Nanobody substitutions against an archaeal HNH endonuclease

The target is an HNH endonuclease from Archaea, possibly a single domain of the protein. The binder is a 118-residue nanobody. All structures and binding effects described here come from computation, and none has been measured in a laboratory.

Target sequence: MSISLKQLEKAIKKSYCRESCHYKFLWDDKSLPDSAGHCRVVSLIVNDYFGGDILYSNVKGNPKWDHYWNRLDNGKEVDFTMDQFPKNVKFVKFKIISRKDVLSSKRTQKGYRILKKRLFKIL

Starting binder sequence: QVQLVETGGGLVQAGGSLRLSCATSGFTLSLYSAGWYRQAPGKERELVASISFNGITYYADSVKGRFTISRDNAKNTISLEMNSLKPDDTAVYYCNIRSGSSGDDNNWGQGTQVTVSS

Here is the predicted structure of the unmutated complex.
Amino acid sequence: MSISLKQLEKAIKKSYCRESCHYKFLWDDKSLPDSAGHCRVVSLIVNDYFGGDILYSNVKGNPKWDHYWNRLDNGKEVDFTMDQFPKNVKFVKFKIISRKDVLSSKRTQKGYRILKKRLFKIL
Amino acid sequence: QVQLVETGGGLVQAGGSLRLSCATSGFTLSLYSAGWYRQAPGKERELVASISFNGITYYADSVKGRFTISRDNAKNTISLEMNSLKPDDTAVYYCNIRSGSSGDDNNWGQGTQVTVSS
Repeated sequence: MSISLKQLEKAIKKSYCRESCHYKFLWDDKSLPDSAGHCRVVSLIVNDYFGGDILYSNVKGNPKWDHYWNRLDNGKEVDFTMDQFPKNVKFVKFKIISRKDVLSSKRTQKGYRILKKRLFKIL
Repeated sequence: QVQLVETGGGLVQAGGSLRLSCATSGFTLSLYSAGWYRQAPGKERELVASISFNGITYYADSVKGRFTISRDNAKNTISLEMNSLKPDDTAVYYCNIRSGSSGDDNNWGQGTQVTVSS
């Protein structure tokens, strides 16, 4: 598993599909980037390759709009799905969240399995 | 707390025009992509048009060139200008907001009826 963050991001971008998206209506809306609906699954995959923490927060002013990303052991934050947000987006204070909690839903489990399989074919 | 209210529907003859409006409250509209959906009797709800937070638009093939979606973040409104209406456009029209990671597809209002007579 000796790949760079840049290589992983590139491979993830090629791996997105309707079946890996958390909500199918997000995928079907082509005004949105392909990363929309993928933050949970991408955070798990980054954690698979680089370890560190999975971070969880909500858009400030919208507690139902959650977001997942990563912080590596060297303190670097990694967010491959940030392009779904406007530049002026603000989040409440983040929490560290376990893999078990991210994987608590069947929808996330399915998306993770699908994207991981597609990613393996590219890497 | 999130509210979306659709207005502007009605009865119109084929070839006519309507402008739908969606008044939003309880959230910061500029952070969201928004869309108009429609549902005809016996059919599934379908995305008609959407507009992202940065202005990228999408239109279903059946309405492309006839419908125009717009947003006014200062007035908290999403609009759908519908021209050259056809009987097949008859449906209840709904607006909805969209987020990339936590969209709640159950935030549907009552919608506004559009009926296009031949």

The target's site is mostly loops, comprising Tyr23, Asp29 to Leu32, Val59, Lys60, Asn62, Lys64, Trp65 and Phe85 to Lys87, with helical Phe25, Leu26 and Asp28 alongside. Numbering is sequential along each chain, without an antibody scheme. Each variant is made from and compared with the working design, the best so far.

1. How would you characterise the binding outcome of F53Y with S102Y? Prediction: Impaired binding. The binder's Phe53 in CDR2 rests against the target's Gln84, Phe85 and Pro86, while Ser102 in CDR3 only grazes the target. With both tyrosines, the binder cannot be placed reliably. Added bulk may be responsible, but neither substitution can be singled out, and both are dropped.

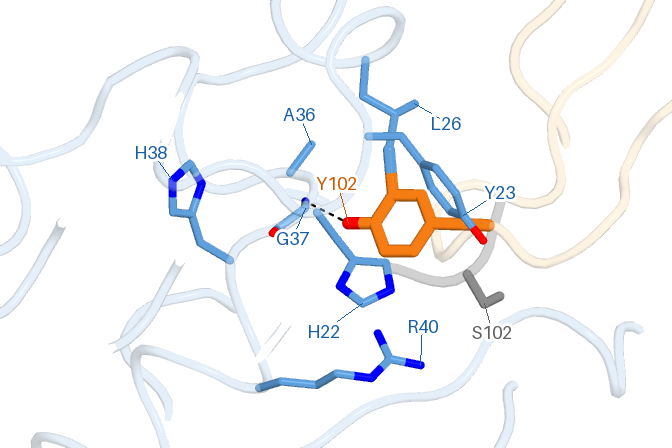
S102Y near the target's Tyr23, Leu26 and His38, with the old side chain gray, the new one orange and target residues blue. Dashes in these pictures mark polar contacts in a single prediction; a bond that most other predictions lack is treated as absent in the text.

2. What does L31F do to the binder's affinity for the target? Prediction: Nothing meaningful; affinity holds steady. This CDR1 position exchanges contact with the target's Val89 for contact with Pro86. One hydrophobic pairing seems about as useful as the other, and leucine stays.

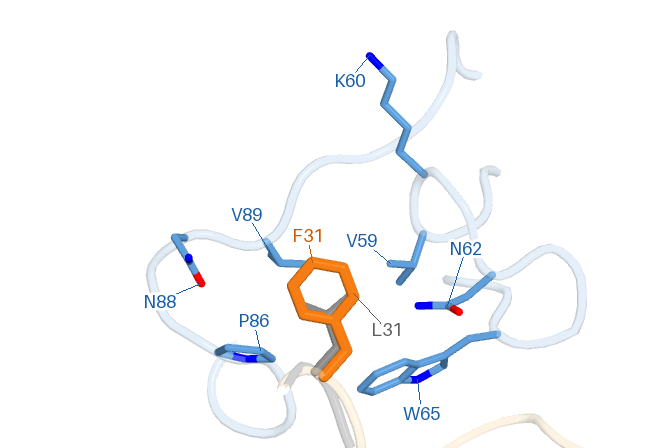
L31F with the target's Trp65, Pro86 and Val89.

3. Is binding lower or higher after R98T? Prediction: Lower. The binder's Arg98 in CDR3 lies against the target's Phe25, hydrogen-bonds to its backbone and forms a salt bridge with Asp29. The threonine variant has no dependable binding arrangement, perhaps because a short, branched side chain cannot reach as far. Arginine is retained.

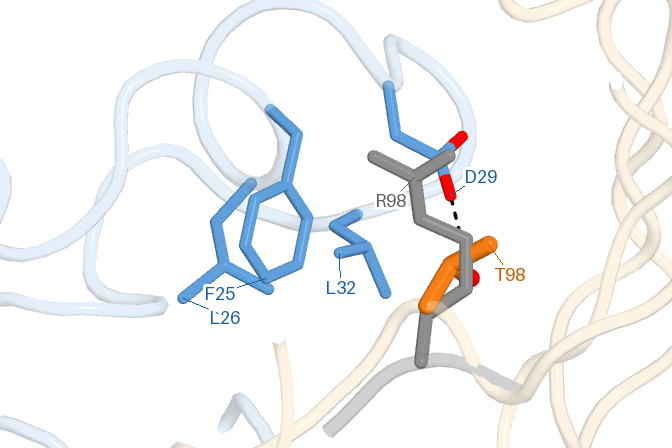
R98T with the target's Phe25 and Asp29.

4. What is the impact of G100P on binding strength? Prediction: Binding strength increases. Gly100 in CDR3 makes a backbone hydrogen bond with the target's Gly37, whereas proline sits against Trp65. The binder's Tyr32 loses its packing against the target's Asn62. Proline's ring probably suits the flat tryptophan surface and may also stiffen the loop. G100P enters the working design.

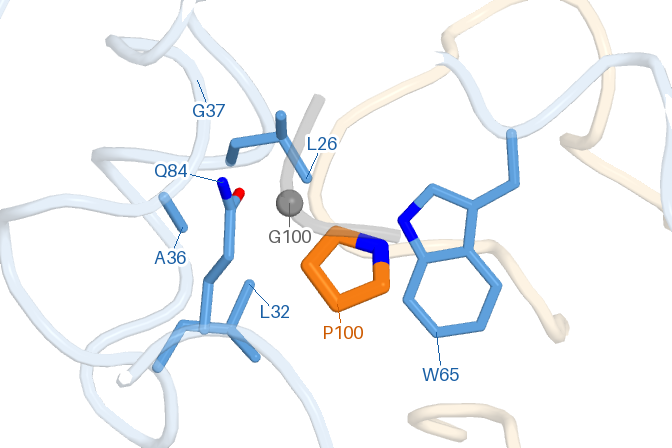
G100P with the target's Gly37 and Trp65.

5. How does the Y58N variant fare against the working design? Prediction: It fares worse. Both side chains at this CDR2 position touch the target's Lys30 and Ser31, but asparagine offers less surface, which may explain the decline. The salt bridge from the binder's Arg98 to the target's Asp29 also disappears. Tyrosine stays.

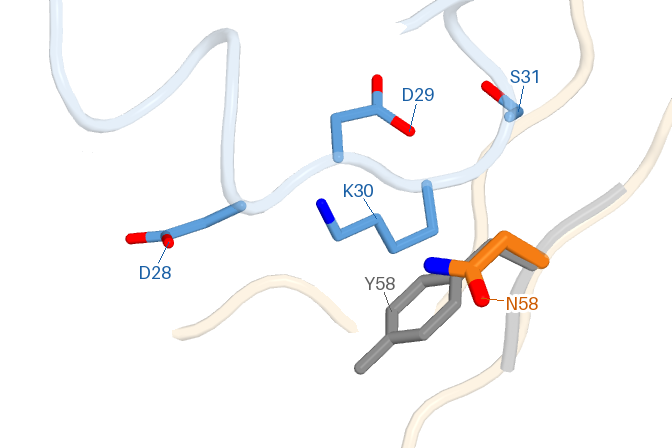
Y58N with the target's Lys30 and Ser31.

6. Does G103V improve, impair or maintain binding? Prediction: Likely maintains. In CDR3, a backbone hydrogen bond to the target's Tyr23 gives way to valine packing against that residue, and the binder's Ser101 gains contact with Trp65. The gains and loss appear to cancel, so glycine is kept.

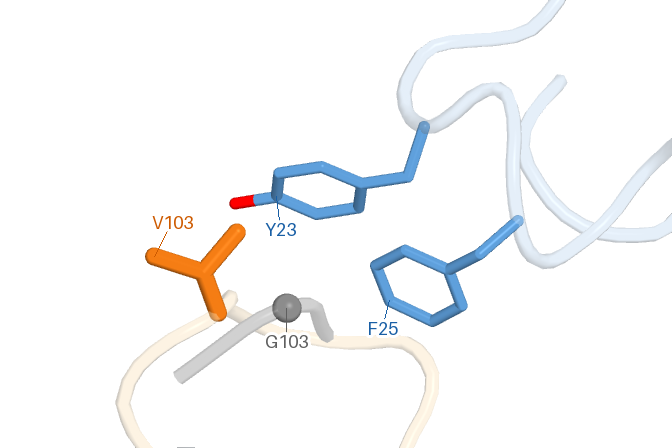
G103V with the target's Tyr23 and Phe25.

7. How would you characterise the binding outcome of S52K? Prediction: Severely impaired binding. The small Ser52 in CDR2 nestles against the target's Ser31. With lysine, no trustworthy complex emerges. A long, positively charged side chain probably fits poorly so close to this target loop, which also carries Lys30. The substitution is discarded.

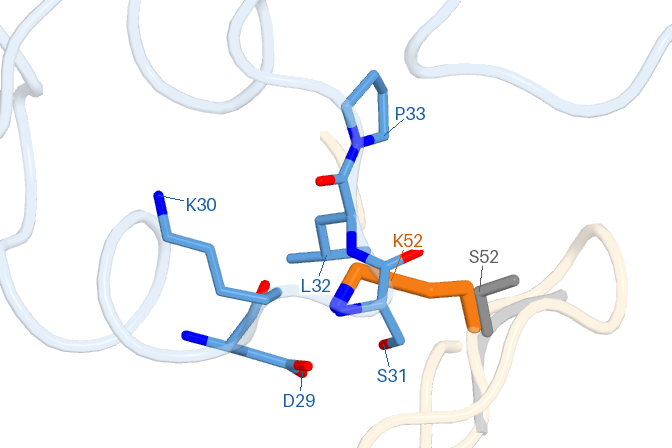
S52K, with the variant laid onto the earlier design's pose, beside the target's Lys30, Ser31 and Leu32.

8. What do S52N and S99R together do to affinity? Prediction: They raise it. In CDR2, Asn52 keeps serine's contact with the target's Ser31 and adds a hydrogen bond to its backbone. In CDR3, Arg99 keeps the contact with Trp65 and adds a hydrogen bond to Asn62. The binder's Leu31 also reaches the target's Pro86, while Arg98 loses its salt bridge, which therefore seems dispensable. Either new bond could help, and both substitutions carry forward.

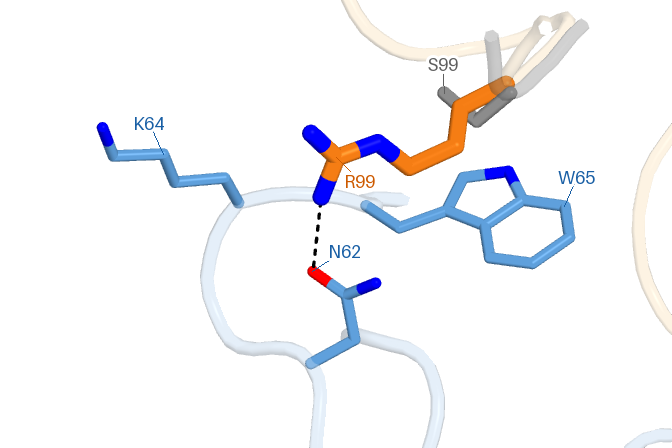
S99R with the target's Asn62, Lys64 and Trp65.

9. Is binding lower or higher after Y32H? Prediction: Neither; essentially the same. Histidine in this CDR1 position preserves tyrosine's contact with the target's Trp65 but loses the hydrogen bond to Asn62. An aromatic ring against tryptophan may matter more than that bond. Tyrosine remains.

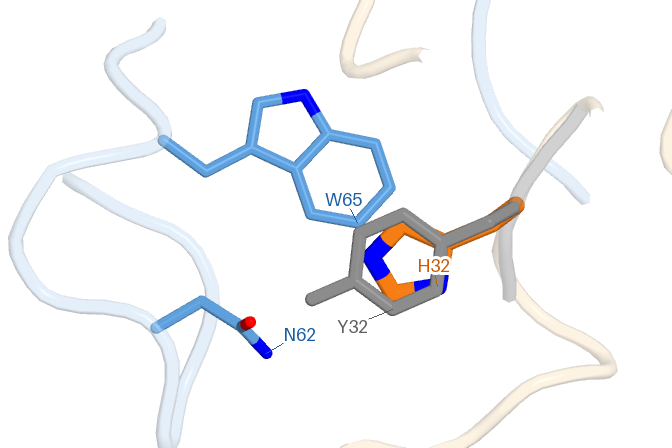
Y32H with the target's Asn62 and Trp65.

10. What is the impact of S101G on binding strength? Prediction: Binding strength increases. Ser101 in CDR3 hydrogen-bonds to the target's Trp65 and the backbone of Asp66, whereas glycine merely brushes Tyr23 and Lys64. Those contacts do not explain the gain. Glycine may let the binder settle differently, since its Phe53 now meets the target's Leu32. S101G joins the working design.

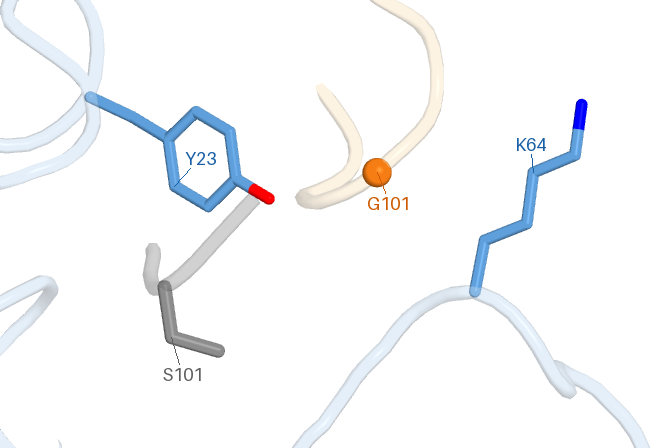
S101G, with the old binder laid onto the new pose, near the target's Tyr23 and Lys64.

11. How does the T28I variant fare against the working design? Prediction: It fares about equally. Neither threonine nor isoleucine at this CDR1 position makes lasting contact with the target, so the extra hydrophobic surface apparently has no partner. Threonine stays.

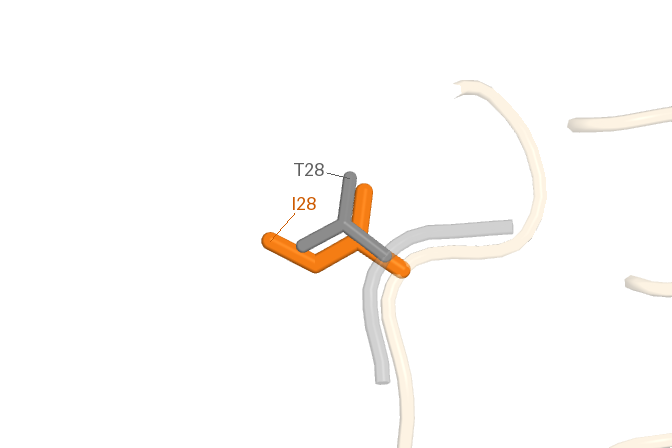
T28I, with no target residue close enough to be drawn.

12. Does L31S with N106K improve, impair or maintain binding? Prediction: Likely impairs. Leu31 in CDR1 leans on the target's Val89, while serine only skims Trp65 and Pro86. Position 106 in CDR3 has no consistent contact before or after. Lost hydrophobic packing is a plausible cause, though the added charge cannot be ruled out. Neither substitution is kept.

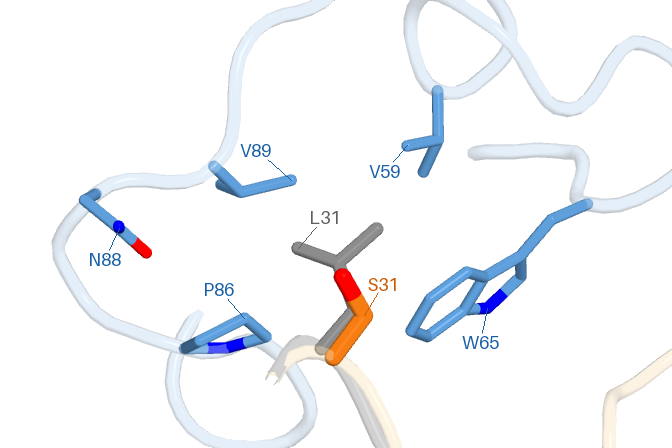
L31S with the target's Trp65, Pro86 and Val89.

13. How would you characterise the binding outcome of L29F? Prediction: Unchanged binding. Neither side chain at this CDR1 position engages the target steadily. The binder's Pro100 gains a backbone hydrogen bond to the target's Asn62, without evident benefit, and leucine is retained.

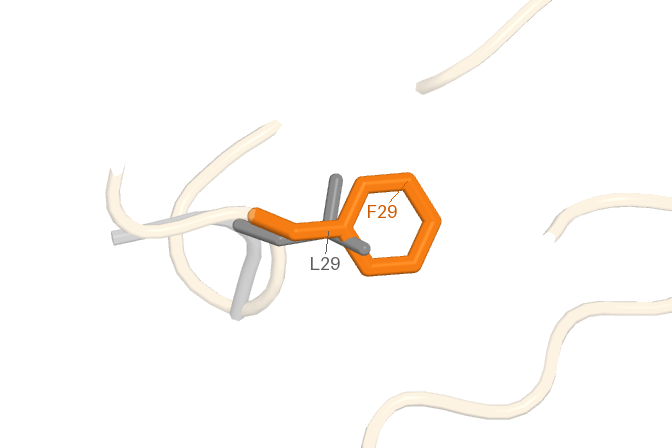
L29F, with no target residue near enough to appear.

14. What does R99S do to affinity? Prediction: Lowers it. By now Arg99 in CDR3 only grazes the target's Phe25. Restoring serine gives a hydrogen bond to Asn62, and the binder's Phe53 gains contact with Trp65. However, the binder's Tyr32 loses Trp65, and its Ser33 loses both a hydrogen bond to the target's Ser31 and contact with Leu32. Arginine may help indirectly by positioning CDR1, and it stays.

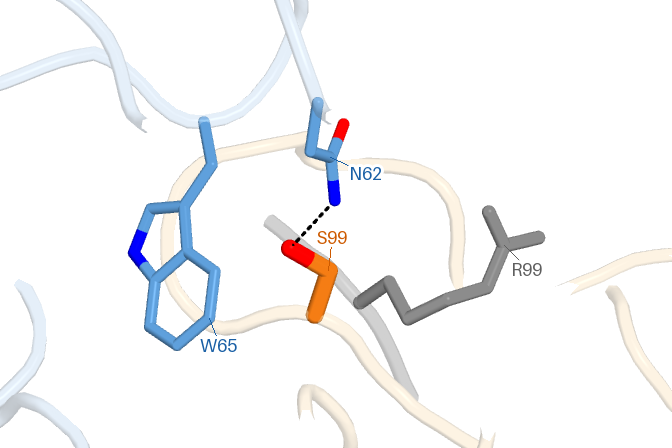
R99S with the target's Asn62 and Trp65.

15. Is binding lower or higher after F53A with G55L? Prediction: Higher. In CDR2, Phe53 spans the target's Leu32, Gln84, Phe85 and Pro86, while alanine touches only Pro86. Position 55 has no stable contact as glycine or leucine. Meanwhile, the binder's Asn54 gains a hydrogen bond to the target's Phe85 backbone, Asn52 reaches Leu32, and Leu31 reaches Val59. Removing the ring may let CDR2 sit closer, although leucine could also reshape the loop. Both substitutions carry forward.

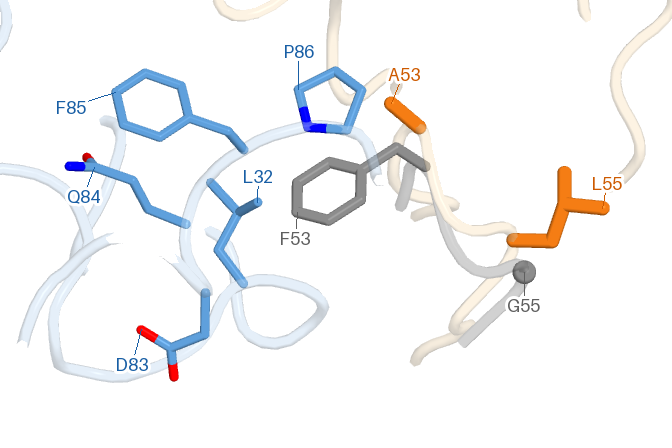
F53A and G55L with the target's Leu32, Gln84, Phe85 and Pro86.

16. What is the impact of S50G with R98N on binding strength? Prediction: Binding strength decreases. Ser50 in CDR2 hydrogen-bonds to the target's Asp29 and Ser31, while glycine scarcely reaches Ser31. In CDR3, Asn98 keeps arginine's contact with Phe25 and adds a hydrogen bond to Asp29. Elsewhere, the binder's Leu31, Asn52 and Pro100 lose the target's Val59, Leu32 and Tyr23, respectively. Losing the serine hydroxyl may loosen the interface, but either substitution could contribute, and both are dropped.

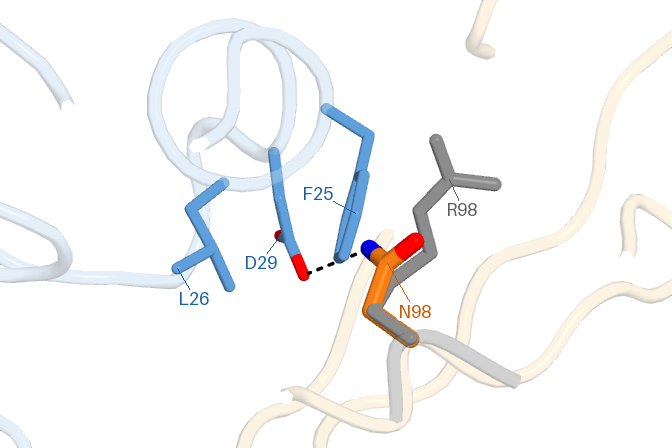
R98N with the target's Phe25, Leu26 and Asp29.

The best design overall is variant 15, carrying S52N, F53A, G55L, S99R, G100P and S101G. It is predicted to bind far better than the starting design, and its interface is modelled with confidence.

Final binder sequence: QVQLVETGGGLVQAGGSLRLSCATSGFTLSLYSAGWYRQAPGKERELVASINANLITYYADSVKGRFTISRDNAKNTISLEMNSLKPDDTAVYYCNIRRPGSGDDNNWGQGTQVTVSS

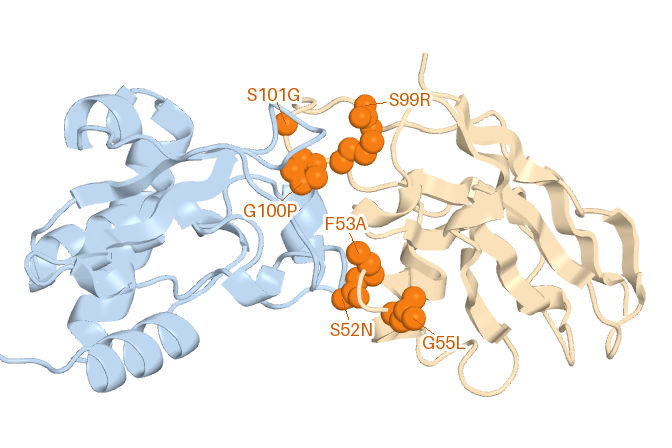
The whole final complex, with the target pale blue, the binder pale orange and side chains that differ from the start shown as orange spheres.

Against the target's Asp29 to Leu32 loop, the predictions favor compact polar side chains: binder Ser33 and Ser50 bond to Asp29 and Ser31, and Asn52 bonds to the Ser31 backbone. The broad ring of Tyr58 covers the target's Lys30 and Ser31. Along the target's Phe85 to Lys87 stretch, they favor the small Ala53, tested only together with Leu55, beside Asn54, which bonds to the target's backbone.

On the target's aromatic and hydrophobic surfaces, they favor Pro100 against Tyr23, Leu26 and Trp65, an aromatic ring at binder position 32 against Trp65, and a hydrophobic residue at 31, which finishes against Val59. CDR3 does best with Arg98 against the target's Phe25, arginine at 99 and glycine at 101.

The predictions argue most strongly against lysine at binder position 52, and also against threonine at 98, asparagine at 58 and serine at 99. The pairs F53Y with S102Y, L31S with N106K, and S50G with R98N are also best avoided. An extra hydrogen bond does not ensure a predicted gain, so each substitution is best judged by its effect across the whole interface.